Scientist: The target is a bacterial metal-binding protein: MVHGHEVLHMMEGNNYSTKEGLVQAIISKFGPDERFYTCSAEGMTAEELVDFLEVRGKFMPSGNEDFTVDTTKICNH

The starting design is an antibody Fv: VH: QVQLVQSGAEVKKPGASVKVSCKAFGYTFTKSLIHWVRQAPGQGLEWVGWINPDSGETKYAQKFQGRVTMTRDTSISTAYMELSRLRSDDTAVYYCARLGAPQTEGNPTVWGQGTMVTVSS VL: DIQMTQSPSSVSASVGDRVTIACRASQDVSKYLNWYQQRPGKAPQLLIYAASKLASGVPSRFSGSGSGTDFTLTINSLQPEDFATYYCQQSFDLPLTFGGGTKLEIK

Folding the sequences together gives this model.
Amino acid sequence: MVHGHEVLHMMEGNNYSTKEGLVQAIISKFGPDERFYTCSAEGMTAEELVDFLEVRGKFMPSGNEDFTVDTTKICNH
Amino acid sequence: QVQLVQSGAEVKKPGASVKVSCKAFGYTFTKSLIHWVRQAPGQGLEWVGWINPDSGETKYAQKFQGRVTMTRDTSISTAYMELSRLRSDDTAVYYCARLGAPQTEGNPTVWGQGTMVTVSS
Amino acid sequence: DIQMTQSPSSVSASVGDRVTIACRASQDVSKYLNWYQQRPGKAPQLLIYAASKLASGVPSRFSGSGSGTDFTLTINSLQPEDFATYYCQQSFDLPLTFGGGTKLEIK
């Protein structure tokens, strides 16, 4: 299983136009069968992780209707 | 079948330490976090912390920070929780649990049978 | 820490009744709320996750609802095996916290 922190690090320096695009990037990097955890939640698919990270406020706008990781939030889970 | 089997009941004096074991069966031990949750007699549930058996990473509830140590031995699929400087209000049943994602059918939530730790003078 | 408050602390009911148990979080936990059943002398077992989703093998007479701070567990057509203590638990933030429990007793 992969910590959601590693996904936040993957996002650094990259921009994403949709949550689906981010999910595909996660699948490409970690594999389609990988499961993810954070400090408080575990056993998540890539889609579930993206939803959790969004609700936790881990993303920010990056221009042109894109988004990326809020680098001030990476160490907060 | 997926199962967590814990070590037997312990009776301790205040100031001592206790180490509870939790052996996993029927799944790949390193694929799920192991949580520790306690329940004082007649009381509710209290989260103590978790360990990632793959990396050895831990998280502890703040009230236990400095008194609890969670470890594992992957060669025998066993997690451990050690609680030091015991007090009478540490008297509880201590559970290990695999609180994995319920949305995966092959990855059920499983709790150990519990280990009673009694702290009395 | 996120405090979880359950009500009522106990309820007396008959087989066939509908029972509703409430859980309130001290802050917004979105849908990251679980329900557990604990029979006397046994470990807890997961009933509901993500506020409303049934865990594998849980009968459809159990249901959960809510989001944010207010959540409900409902048991339709109570069965003899449902007399137990029920706990809510949030998984939004650490430490993981449980409600104080609701004991469901036979009338």

How does it sit?

Colleague: The structures are modelled, so every binding effect is a prediction, not a measurement. HC and LC mark the antibody's heavy and light chains, each numbered sequentially. HC L33, W50, N52 and E57 surround target Y37, and HC H35 hydrogen-bonds to target E42. The light chain meets target S40 on that same loop, plus helical F52, V55 and R56.

Scientist: Do HC A101R, LC Y32N and LC F92P together undermine what this design does well?

Colleague: Yes, predicted binding is far worse. Originally, HC A101 touches target G43, while the two LC aromatics cover target F52, V55 and R56. This variant has no reliable placement. Losing that cover may hurt, but no replacement is isolated.

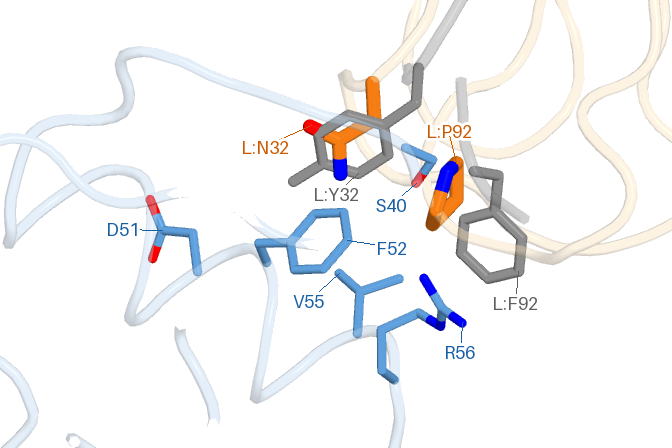
LC F92P and Y32N near target S40, F52, V55 and R56, with old side chains gray, new ones orange and target residues blue. Dashes in these pictures mark polar contacts in a single prediction; the description keeps to bonds found in a majority of the models.

Scientist: Is binding better after LC Y32P alone, or not?

Colleague: It's predicted to be worse. Tyrosine lies against target F52 and V55, whereas proline meets A41 and F52. The antibody shifts, gaining a salt bridge to target E48 but losing contacts with M1 and Y37. The aromatic ring probably helps seat it.

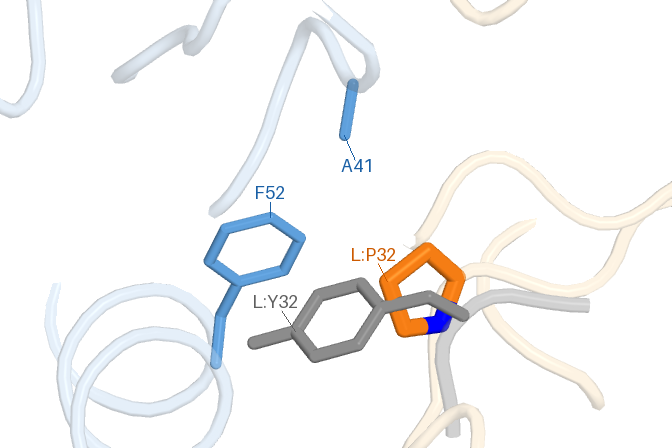
LC Y32P beside target A41 and F52, with the old binder overlaid on the new pose.

Scientist: LC D93P: keep or toss?

Colleague: Toss; modelled binding worsens sharply. Aspartate forms a salt bridge with target R56, and with proline no dependable pose emerges. Besides removing the charge, proline may distort the loop's backbone.

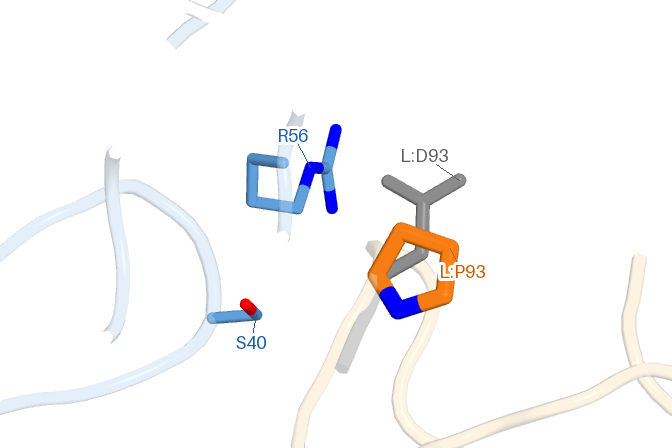
LC D93P near target S40 and R56, overlaid on the earlier pose.

Scientist: Classify binding after HC K31I, HC H35N and LC S30K: increased, decreased or unchanged?

Colleague: Greatly decreased, in the prediction. HC K31 and LC S30 only graze target M1 and V55, while HC H35 bonds to target E42. The variant cannot be placed confidently. Losing histidine is a plausible but unproven cause.

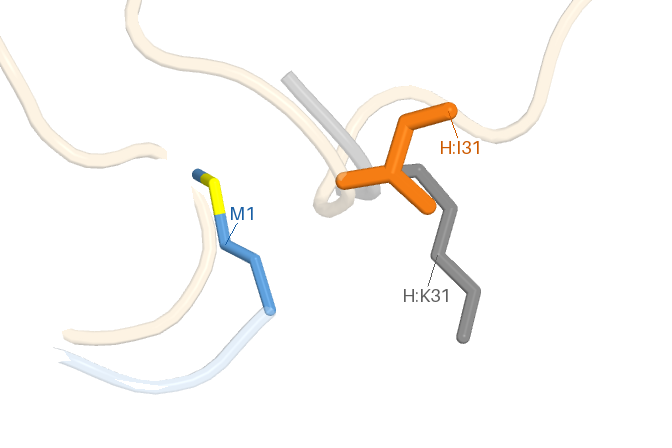
HC K31I near target M1, overlaid on the earlier pose.

Scientist: How would you characterise the impact of HC N52I on the bound state?

Colleague: The modelled state is strongly destabilised, with no clear pose. Asparagine hydrogen-bonds to target Y37, and isoleucine's hydrocarbon side chain cannot, which likely matters.

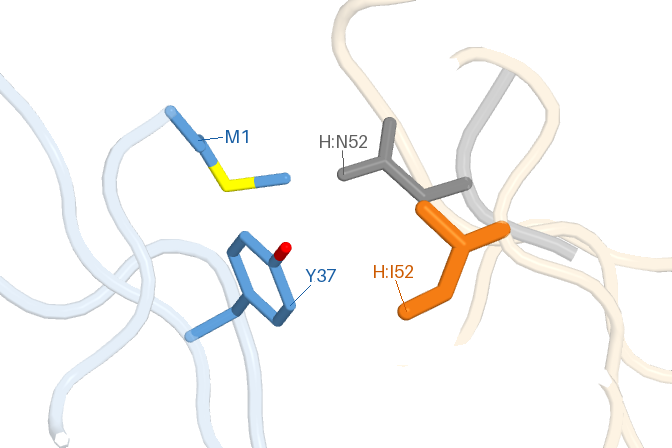
HC N52I beside target M1 and Y37.

Scientist: Do HC A101T, LC S30V and LC D93Q undermine the parent sequence?

Colleague: No, predicted binding keeps pace. HC T101 trades packing at target G43 for a backbone bond with E42, and LC V30 rests more fully on target V55. However, the salt bridge to target R56 goes, as does HC T104's contact with target R35. Gains and losses may cancel. The starting design remains the parent.

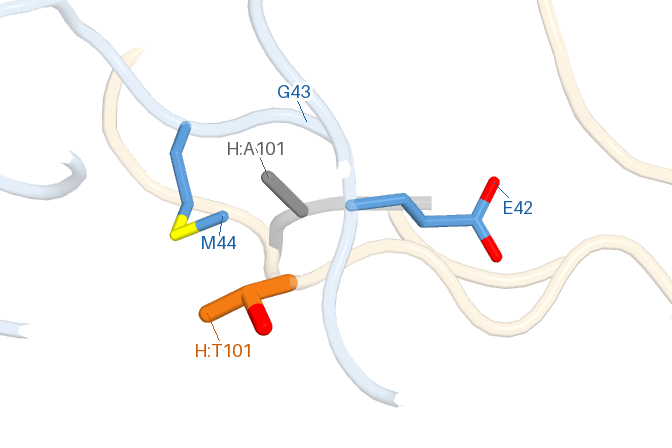
HC A101T beside target E42, G43 and M44.

Scientist: Is binding better after HC P102F, LC S91N and LC L94A?

Colleague: Better, yes, as computed, and this becomes the parent sequence. HC P102 has no steady contact, whereas phenylalanine reaches target M44 and E48. LC N91 keeps the backbone bond to target S40, and LC A94 retains target C39 but loses S40. An aromatic ring against methionine plausibly helps, though the replacements aren't separated.

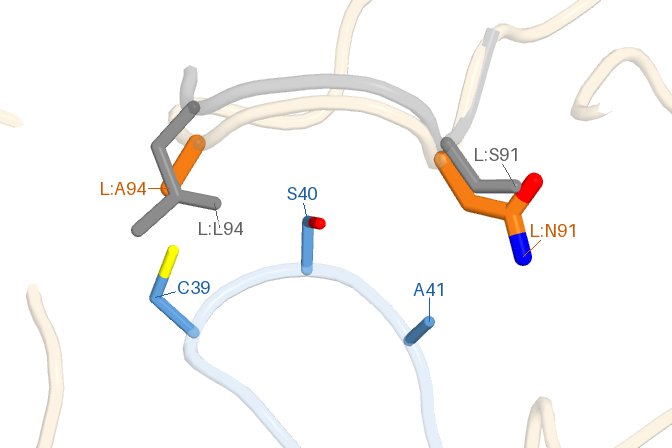
LC S91N and L94A beside target C39, S40 and A41.

Scientist: LC S30M: keep or toss, binding-wise?

Colleague: Toss; predicted binding worsens. Methionine packs against target V55, which serine only brushes, so the contacts don't explain the decline.

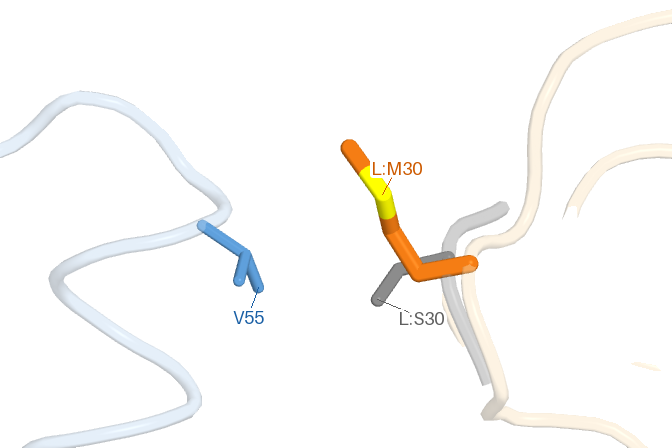
LC S30M beside target V55.

Scientist: How do you classify binding with HC K31Q, W50Y and L99N?

Colleague: About unchanged in the prediction, so the parent stays. The pose differs, though. HC position 50 leaves target Y37 and C39 to bond with D33, HC 99 moves from grazing target E42 to bonding with S28, and HC 31 brushes target S28 and K29 instead of M1. This says little about tyrosine's fit at the original site.

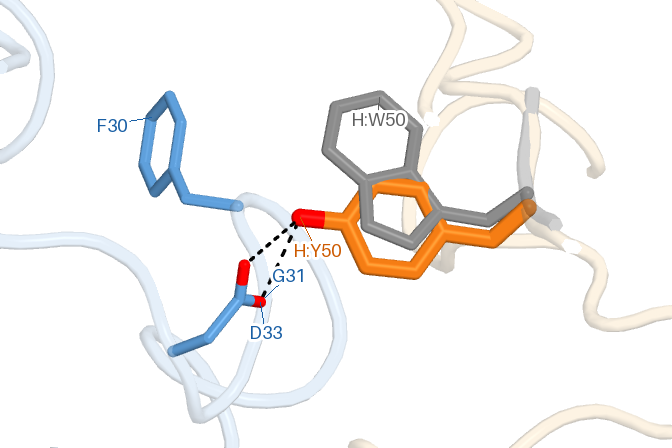
HC W50Y near target F30, G31 and D33, with the old binder overlaid on the new pose.

Scientist: What does HC E57G do to the bound state?

Colleague: It's predicted to be severely destabilised, leaving the pose uncertain. Glutamate hydrogen-bonds to target Y37. Glycine removes that acceptor and may also loosen the loop.

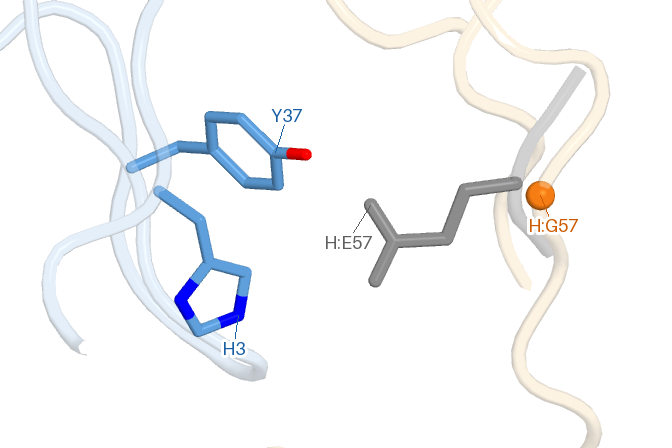
HC E57G near target H3 and Y37, overlaid on the earlier pose.

Scientist: Do HC G100T, HC E105P and LC K31N undermine the parent sequence?

Colleague: No, they improve predicted binding, and all carry forward. HC T100 skims target E42, as glycine does, and also G43. The other two positions make no steady contact before or after. Yet HC S32, L99 and A101 gain hydrogen bonds to target E42. Perhaps a stiffer loop positions them better.

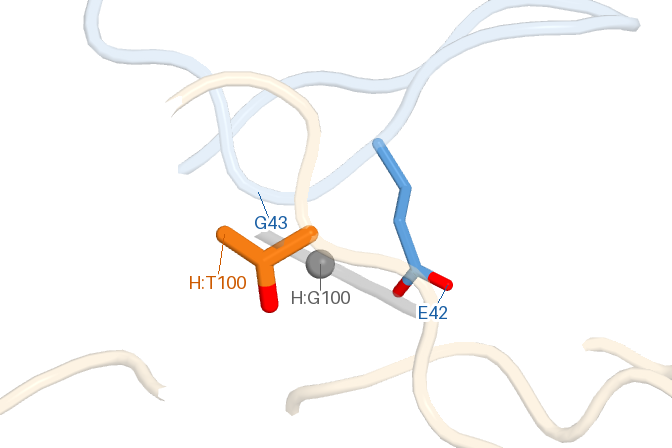
HC G100T beside target E42 and G43.

Scientist: Is binding better after HC S55D, LC N91S and LC A94L, or not?

Colleague: It's expected to be far worse, with no trustworthy pose. The LC replacements restore starting residues beside target S40 and C39, while HC S55 has no lasting contact. The starting design accommodates those LC residues, so the added charge is a suspect, but it isn't isolated.

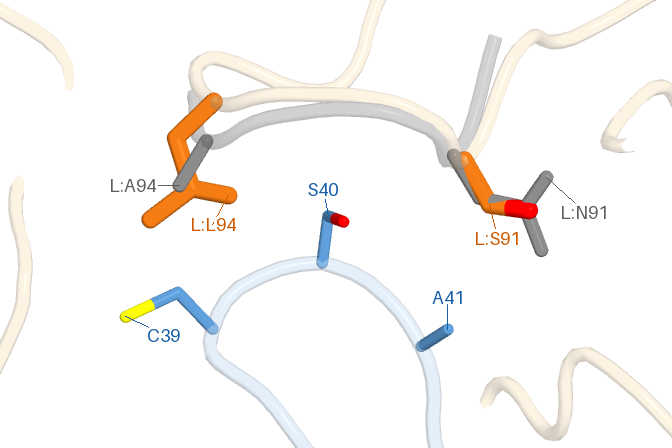
LC N91S and A94L beside target C39, S40 and A41.

Scientist: HC N52W, E57Q and F102H: keep or toss?

Colleague: Toss; computed binding falls steeply, and the placement is unresolved. Both hydrogen-bond partners of target Y37 change, along with the ring against target M44 and E48. Tryptophan may crowd its site and histidine may pack less well.

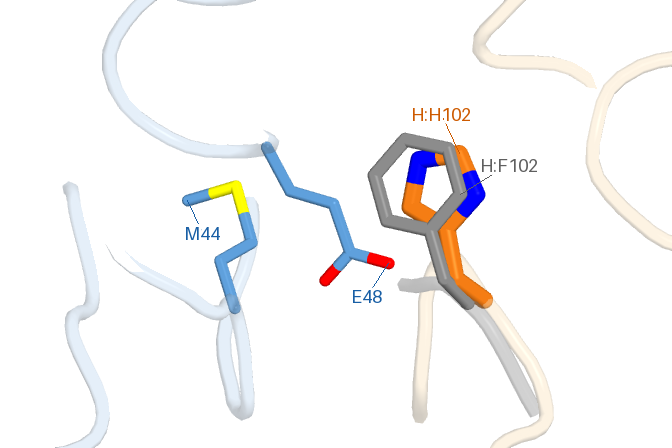
HC F102H near target M44 and E48, overlaid on the earlier pose.

Scientist: Classify the effect of HC G106T on binding.

Colleague: Increased, as modelled, making this the parent sequence. Neither residue steadily touches the target, so contacts offer no explanation. Threonine might restrain the loop where glycine leaves it flexible.

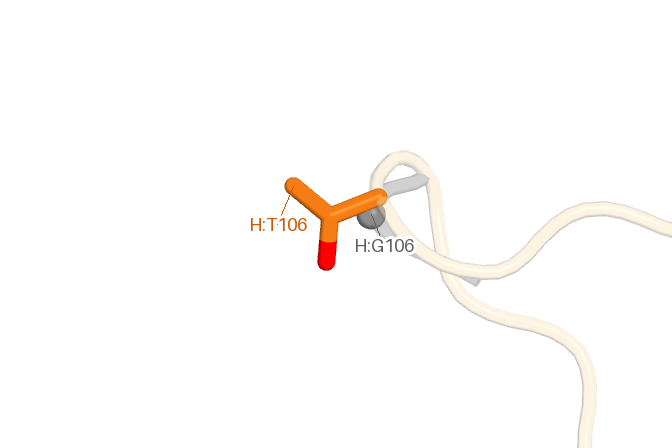
HC G106T, with no target residue close enough to draw.

Scientist: How do HC T30I, HC N52Y and LC A94V affect the bound state?

Colleague: The predicted state is greatly destabilised, without a convincing pose. In the parent, HC T30 grazes target M1, HC N52 touches target M1 and bonds to Y37, and LC A94 meets target C39. Every variant replacing HC N52 fares badly, suggesting that its small polar amide suits the site.

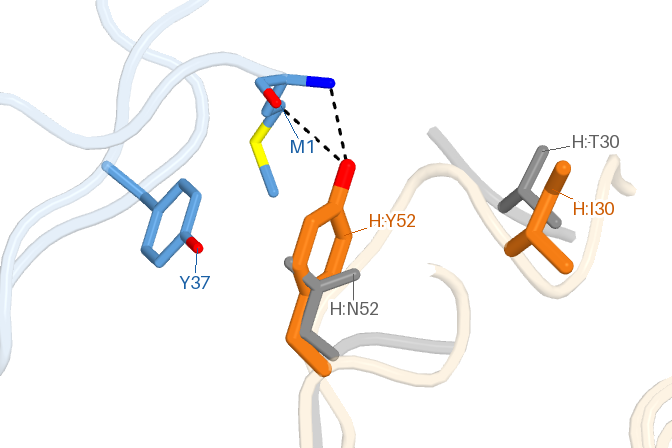
HC N52Y and T30I beside target M1 and Y37.

Scientist: Which design comes out best overall?

Colleague: The one carrying HC G100T, P102F, E105P and G106T with LC K31N, S91N and L94A. It has a confidently modelled interface and far better predicted binding than the start: VH: QVQLVQSGAEVKKPGASVKVSCKAFGYTFTKSLIHWVRQAPGQGLEWVGWINPDSGETKYAQKFQGRVTMTRDTSISTAYMELSRLRSDDTAVYYCARLTAFQTPTNPTVWGQGTMVTVSS VL: DIQMTQSPSSVSASVGDRVTIACRASQDVSNYLNWYQQRPGKAPQLLIYAASKLASGVPSRFSGSGSGTDFTLTINSLQPEDFATYYCQQNFDAPLTFGGGTKLEIK

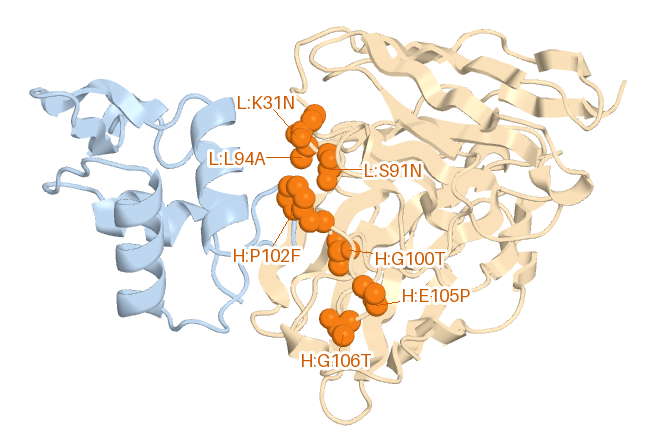
The final complex, with the target pale blue, the binder pale orange and side chains that differ from the start as orange spheres.

Scientist: So what does this target want from a binder?

Colleague: The predictions favour polar partners for target Y37, namely HC N52 and E57, with HC L33 and W50 packing alongside. They favour hydrogen bonds to target E42 from HC S32, H35 and nearby backbone, and LC backbone bonds to target S40. Aromatic LC Y32 and F92 suit the target helix, where LC D93's salt bridge appears negotiable. An aromatic at HC 102, facing target M44, and less flexible residues around it probably help. The predictions argue against bulky hydrophobics at HC 52, glycine at HC 57, proline at LC 32 or 93, and methionine at LC 30.